The surface this nanobody covers is a patchwork: a short helix carrying leucine and methionine, a neighbouring strand, and several acidic side chains around them. It belongs to the guanine nucleotide exchange factor MSS4 homolog from Gamasina. Every structure and binding outcome here is a prediction from a modelled interface, not a measurement.

Here is the target: MSTEIVRDGKNKFQIQCPHCSSRILCEQTGAYLKQEMQVPKPDCVEETFETLEEFWKVESLMTFENIGMTKPSPSGVRYLTCCDCERGPLGIFDSPNDTAFVAIARVKNEPDSK

And here is the starting binder: QVQLVESGGGLVQAGGSLRLSCAASRRVSGIEEMAWFRQAPGKEREFVAKIKLDDDSTTYGDSVKGRFTISRDKGKNTVYLQMDSLKPEDTAVYYCAALRLEPTETIYPPIVYWGQGTQVTVSS

The two are predicted to dock like this:
Amino acid sequence: MSTEIVRDGKNKFQIQCPHCSSRILCEQTGAYLKQEMQVPKPDCVEETFETLEEFWKVESLMTFENIGMTKPSPSGVRYLTCCDCERGPLGIFDSPNDTAFVAIARVKNEPDSK
Amino acid sequence: QVQLVESGGGLVQAGGSLRLSCAASRRVSGIEEMAWFRQAPGKEREFVAKIKLDDDSTTYGDSVKGRFTISRDKGKNTVYLQMDSLKPEDTAVYYCAALRLEPTETIYPPIVYWGQGTQVTVSS
């Protein structure tokens, strides 16, 4: 649930890559955003999109501990990836504003259970 | 290699103002934006404000909107942060940062240059 992972409108826990657990964001550095956006589906032969609605909004790329960006896709859209394992897409990148939207469904938002 | 040097920090009473400056030691091509971050003791570094160098558009963190203004001297490698209506909660070390993007064949990380920081202390 988004409320279990949000504190004061920001990520309660550090954000990690779901594939390699590399730290993407420190706690309290991404702003919770509920807004529908088209995000590329992972592991598809052709570029296809799905609508996701929950994101960590990051106003500056300088906030990230680890992030990579792809070259523009054939549709001209740039996507976020884990720079360590190069897997994704973890979200979308708004080039005019250099603003990142990390999709909550595509990352680890809380520590693994012990 | 590029160094960013902040200045203008100090002690100020609540409600007061300060102006921070950040100068680059030399020009670095490919700088896309410059920003201010701050870090209070025991907290993570927090985004404060940024300015994009291509069109001077600005973005602010929620906690400083309406009180802080980022600007730059277009003829120089200098960025300013005007801080008005200061609160004790603004007490922190303020860091200047510059973002450089270099597209490569596949995946490219942002390259970030950080300054050493300048202390701002707001007394109540």

Each trial alters the best design so far, which we call the template. Swapped residues are always the binder's, and the partners they touch are the target's.

We begin with glutamate 33 to threonine and glutamate 105 to proline. Glu33 hydrogen-bonds to Ser60 and rests on Met62, near the like-charged Asp98; Glu105 grazes Lys71. Versus the template, the pair is predicted to bind worse. No reliable pose emerges, so the lost hydrogen bond is only a suspect.

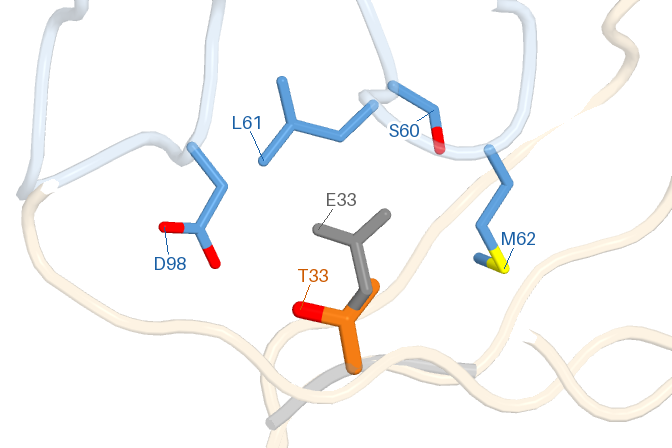
Glutamate 33 to threonine, overlaid on the template's pose near Ser60, Met62 and Asp98, with the old side chain gray, the new orange and target residues blue. Only one of the repeated predictions is pictured each time, with dashes for its possible hydrogen bonds; the text counts only contacts that most of the models share.

Next come alanine 97 to leucine and tyrosine 108 to leucine. Ala97 touches Met62, and Tyr108 pairs its backbone with Met69. The binder bearing both underperforms the template in the model. Its placement is uncertain, but leucine may crowd Met62.

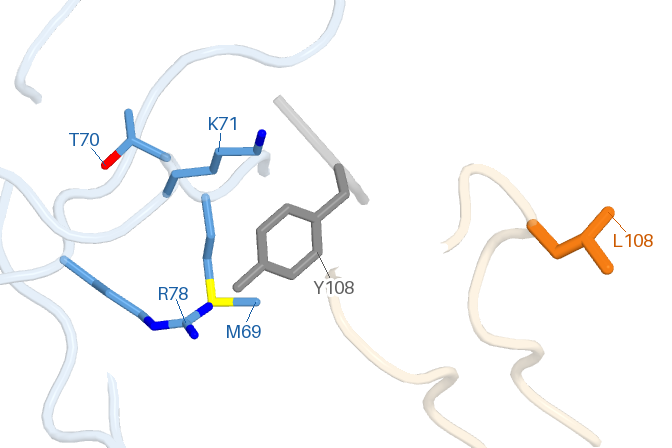
Tyrosine 108 to leucine, overlaid on the template's pose beside target Met69, Lys71 and Arg78.

Trial three combines glutamate 32 to glutamine, alanine 98 to serine, leucine 99 to phenylalanine and proline 110 to phenylalanine. Glu32 lies near target Asp98, and binder Ala98 skims Met62. Leu99 covers Leu61 and Met62, while Pro110 covers Leu61 and Ile67. The prediction is that this plausibly binds worse. Without a dependable structure, we can only guess that two rings overfill the patch.

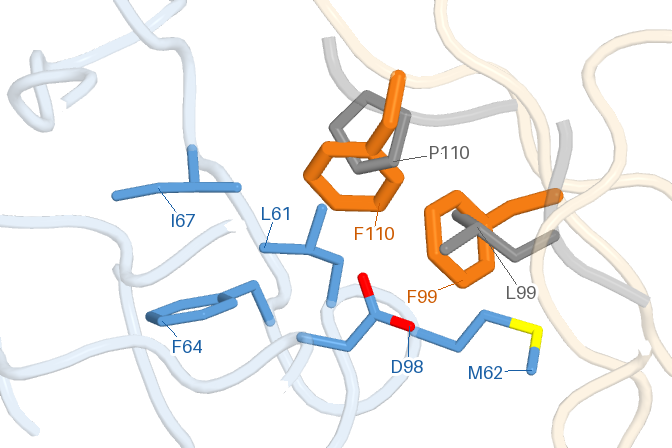
Leucine 99 and proline 110, each to phenylalanine, with target Leu61, Met62 and Ile67.

Now take lysine 52 to threonine, threonine 59 to histidine, leucine 99 to phenylalanine and threonine 106 to leucine. Lys52 salt-bridges Asp98 and hydrogen-bonds to the backbone of Ser95 and Pro96. Binder Thr59 meets target Glu59, Leu99 sits on the helix, and Thr106 brushes Met69 through Lys71. These swaps are predicted to weaken binding. The new contacts are unresolved, though losing the salt bridge could matter.

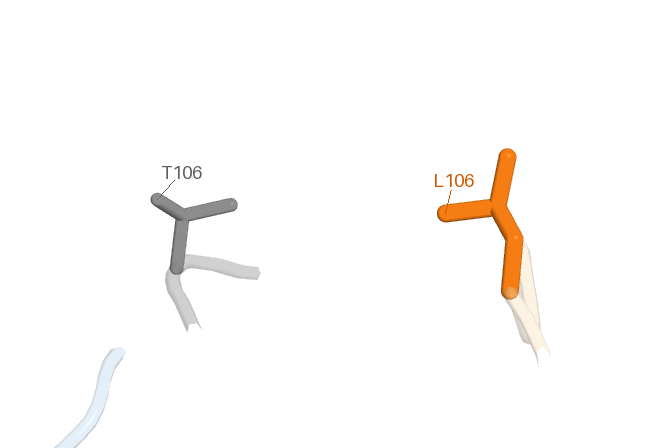
Threonine 106 to leucine, overlaid on the template's pose, with no target residue near enough to draw.

Trial five pairs alanine 97 to leucine with proline 110 to lysine, at the contacts with Met62, Leu61 and Ile67. Against the template, computed binding is worse. The pose is unsettled, but a charge would probably suit these greasy neighbours poorly.

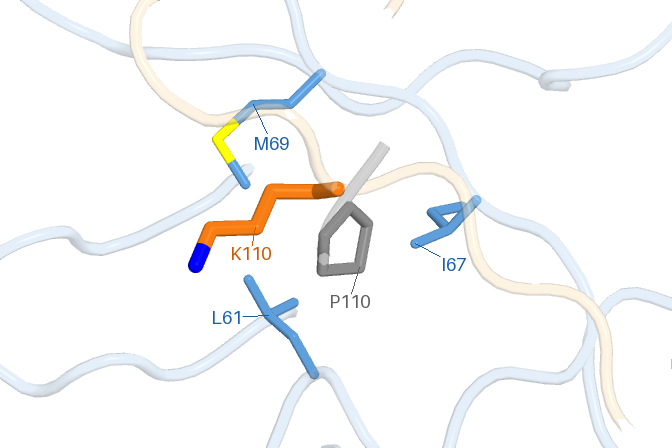
Proline 110 to lysine, with target Leu61, Ile67 and Met69.

Consider lysine 50 to isoleucine with alanine 97 to serine. Lys50 hydrogen-bonds to the backbone of Glu59, Asn97 and Asp98; Ala97 lies against Met62. This binder is predicted to underperform the template. We have no trustworthy geometry, but isoleucine cannot donate those bonds, which may contribute.

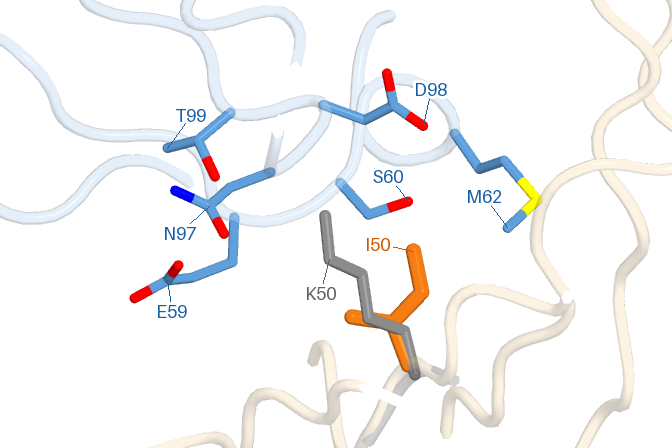
Lysine 50 to isoleucine, overlaid on the template's pose near target Glu59, Asn97 and Asp98.

Trial seven makes isoleucine 107 to phenylalanine and proline 110 to valine, both in the CDR3 loop. Ile107 touches Gly68, Thr81 and Glu86; Pro110 touches Leu61 and Ile67. With these in place, the modelled binder plausibly binds better, and it becomes the template.

Phe107 lies across Gly68, Cys83 and Glu86, perhaps because glycine leaves room for a flat ring. Val110 keeps proline's partners and adds a backbone hydrogen bond with Ile67. Elsewhere, binder Tyr108 gains Lys71, while Glu33 loses its bond to Ser60 and Glu44 leaves Cys26. Neither swap can claim the credit alone.

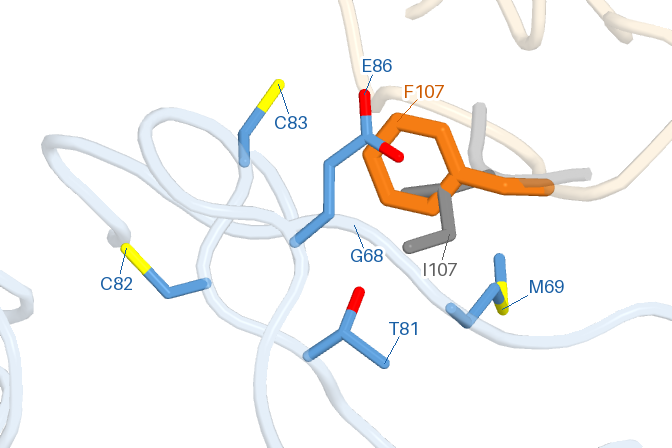
Isoleucine 107 to phenylalanine, with target Gly68, Thr81, Cys83 and Glu86.

Next are alanine 98 to valine and proline 109 to valine. Ala98 scarcely reaches Met62, and Pro109 only skims Ile67, Gly68 and Cys83. The calculation predicts weaker binding and gives no firm pose. Such faint original contacts do not explain the result.

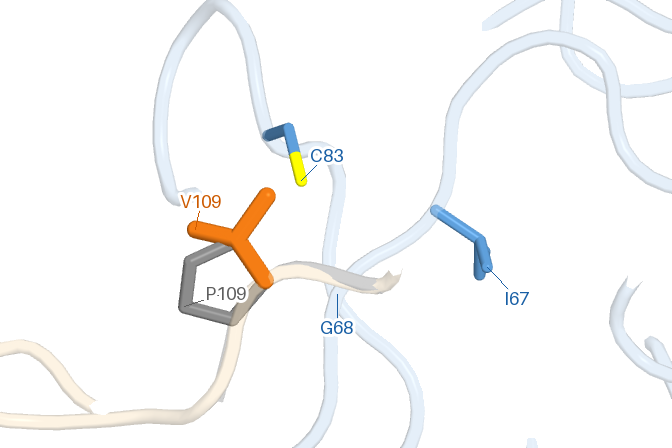
Proline 109 to valine, with target Ile67, Gly68 and Cys83.

Trial nine tries phenylalanine 107 to leucine and valine 110 to leucine, replacing the ring over Gly68 and the side chain against Leu61 and Ile67. Versus the template, predicted binding is far worse. The arrangement is uncertain, but both positions stay hydrophobic, so shape probably matters.

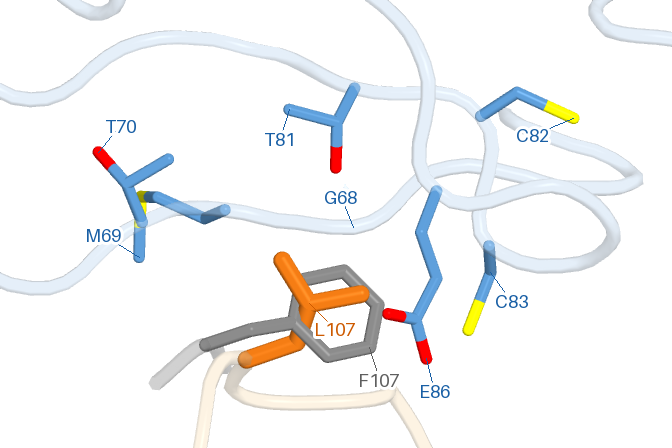
Phenylalanine 107 to leucine, with target Gly68, Cys83 and Glu86.

In the same loop come threonine 106 to aspartate, phenylalanine 107 to methionine, proline 109 to leucine and valine 110 to tyrosine. Thr106 grazes Lys71, and Pro109 grazes the strand where Phe107 and Val110 rest. This binder falls far below the template in predicted binding. It cannot be placed reliably; losing the ring at 107 or crowding 110 might be responsible.

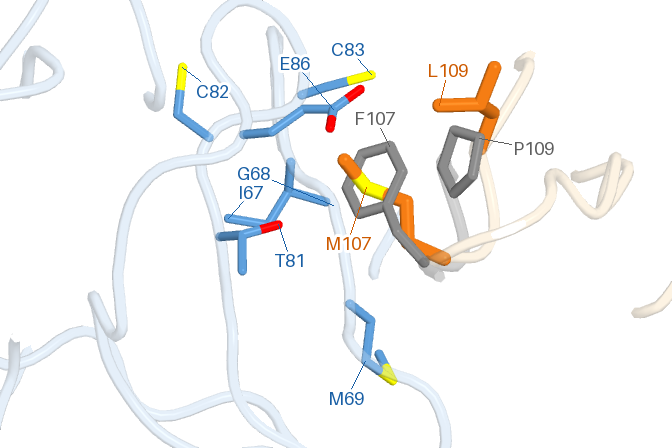
Phenylalanine 107 to methionine and proline 109 to leucine, with target Ile67, Gly68 and Cys83.

Trial eleven brings tyrosine 108 to glutamine and proline 109 to lysine. Tyr108 bonds to Met69 through its backbone and leans on Lys71; Pro109 makes only its glancing contacts. By prediction, the pair plausibly binds better, and both are carried forward.

Gln108 keeps the backbone bond and adds a hydrogen bond to Arg78, while Lys109 settles against Cys83. An amide is a natural partner for arginine, and lysine's long stem can pack, so either may help.

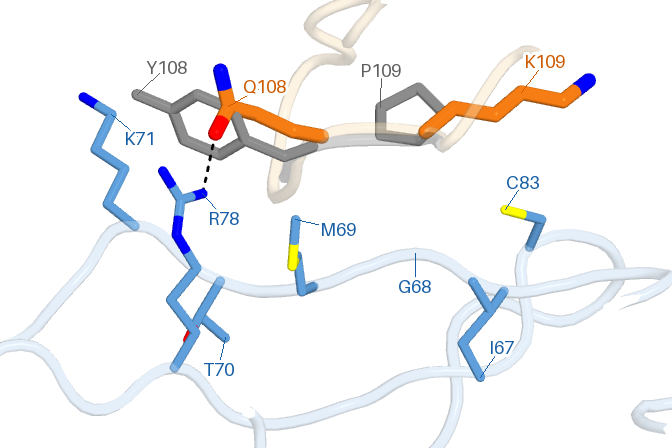
Tyrosine 108 to glutamine and proline 109 to lysine, with target Met69, Arg78 and Cys83.

Now we have leucine 101 to glutamine and lysine 109 to methionine. Leu101 touches Met69, and Lys109 touches Cys83. The swaps are predicted to weaken binding greatly. No clear pose results, but they may cost both a greasy contact and a useful charge near target Glu86.

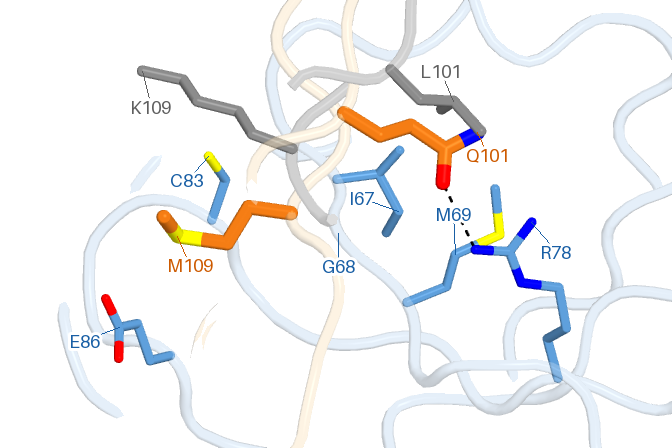
Leucine 101 to glutamine and lysine 109 to methionine, with target Met69, Cys83 and Glu86.

Trial thirteen takes glutamate 33 to glutamine and leucine 99 to lysine. Both old residues rest on Met62, and Leu99 also on Leu61. Compared with the template, binding is expected to be far worse. The structure is doubtful, though a charge against that hydrophobic helix is a likely cost.

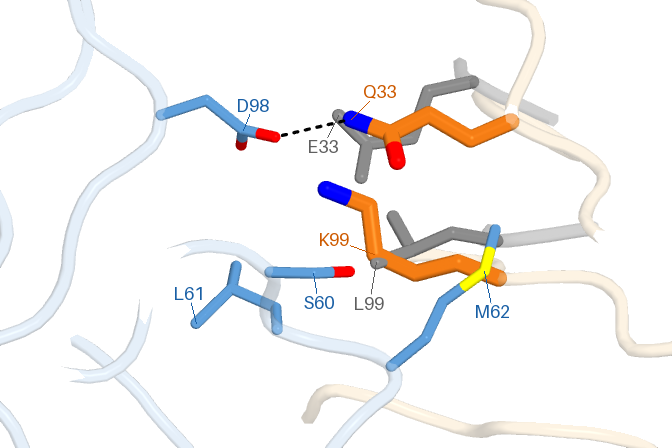
Glutamate 33 to glutamine and leucine 99 to lysine, with target Ser60, Leu61 and Met62.

Then come glutamate 33 to arginine and alanine 97 to methionine. Glu33 sits on Met62 near the negative Asp98, and Ala97 now just brushes Met62. This binder badly underperforms the template in the model. Lacking a credible pose, we can only suggest that bulk outweighs any charge attraction.

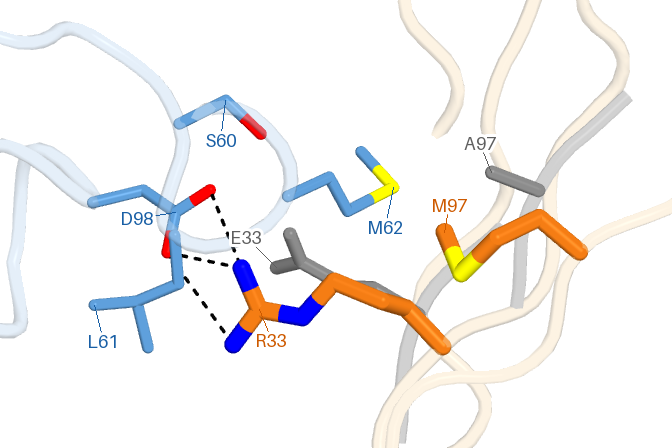
Glutamate 33 to arginine and alanine 97 to methionine, with target Met62 and Asp98.

Trial fifteen combines valine 28 to threonine, glutamate 33 to aspartate, glutamate 105 to arginine and valine 112 to threonine. Glu33 and Val112 touch Met62; the others have no lasting partner. As modelled, this plausibly binds better, and it becomes the template.

Thr112 keeps Met62, Asp33 loses it while staying near Asp98, and binder Phe37 gains Thr63. These contacts do not clearly explain the gain.

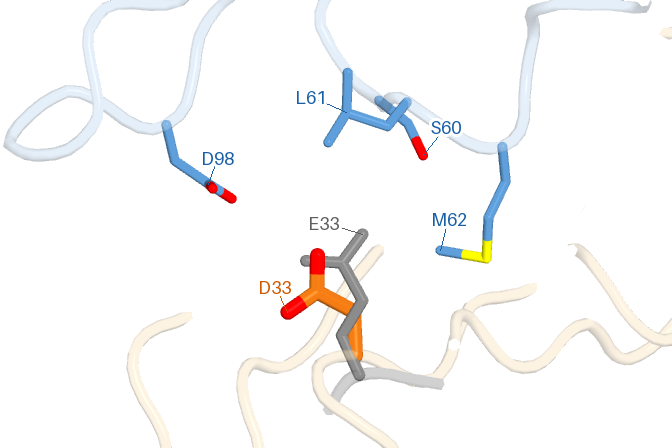
Glutamate 33 to aspartate, with target Ser60, Met62 and Asp98.

Next are lysine 50 to tryptophan and threonine 59 to valine. Lys50 now salt-bridges Asp98, bonds to the backbone of Glu59 and Asp98, and touches Met62; binder Thr59 skims target Glu59. The pair is predicted to weaken binding sharply.

Trp50 merely rests on Asp98, and Val59 has no steady partner. Binder Phe37 loses Thr63, and Phe47 loses Glu59 and Ser60. Probably a polar anchor is gone and the bulky ring displaces its neighbours.

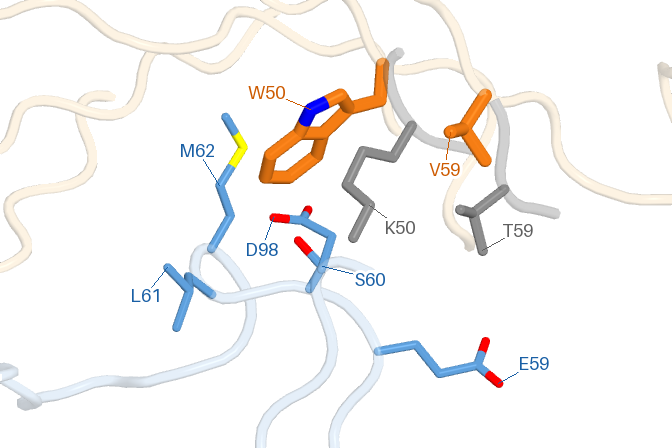
Lysine 50 to tryptophan and threonine 59 to valine, with target Glu59, Ser60 and Asp98.

Trial seventeen makes aspartate 33 to glutamate and valine 110 to proline, both starting residues. Asp33 lies near Asp98; Val110 touches Leu61 and Ile67, with a backbone bond to the latter. Versus the template, the pair is predicted to bind better, and we keep it.

The longer Glu33 regains Met62 and its bond to Ser60. Pro110 keeps the packing without the backbone bond. Binder Thr59 gains target Glu59, while Phe37 loses Thr63 and Leu101 loses Met69. Glutamate's reach may help, and valine's bond appears dispensable.

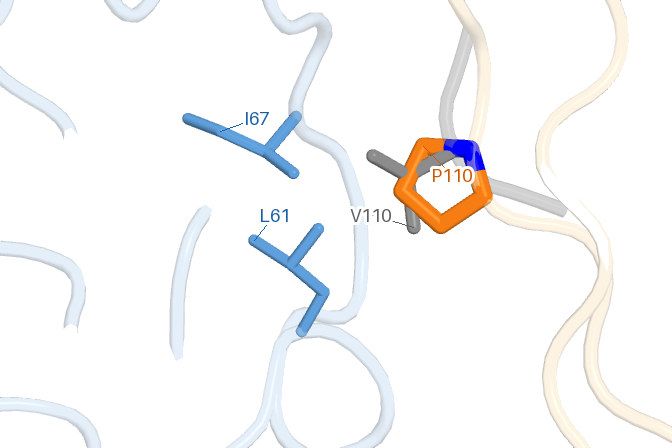
Valine 110 to proline, with target Leu61 and Ile67.

That gives our best design overall, predicted to bind far better than the start. It carries forward Thr28, Arg105, Phe107, Gln108, Lys109 and Thr112.

Here is its sequence: QVQLVESGGGLVQAGGSLRLSCAASRRTSGIEEMAWFRQAPGKEREFVAKIKLDDDSTTYGDSVKGRFTISRDKGKNTVYLQMDSLKPEDTAVYYCAALRLEPTRTFQKPITYWGQGTQVTVSS

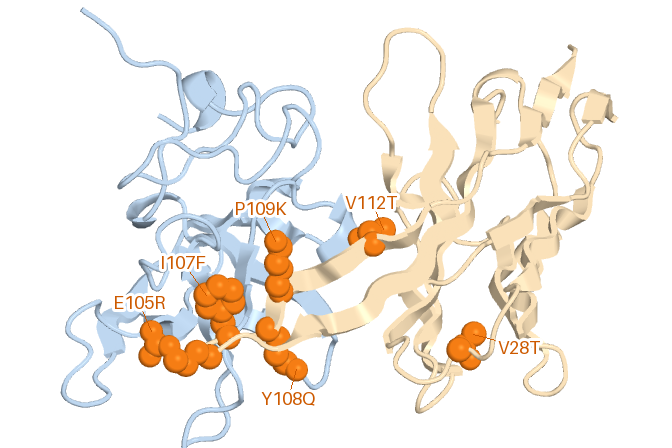
The final complex, with the target pale blue, the binder pale orange and side chains that differ from the start as orange spheres.

So what does this target want? Swaps always came in groups, so individual preferences are inferences. Along the target's strand, the predictions favor an aromatic ring at binder position 107 over Gly68, glutamine at 108 bonding to Met69 and Arg78, lysine at 109 against Cys83, and compact proline or valine at 110.

Around target Leu61 and Met62, they favor leucine at 99, small residues at 97 and 112, and glutamate at 33 reaching Ser60, with framework Phe37 and Phe47 alongside. Facing target Asp98, they favor lysines at 50 and 52. They disfavor removing those lysines, trading the ring at 107 for an aliphatic chain, and pushing bulk or positive charge onto the target's hydrophobic helix.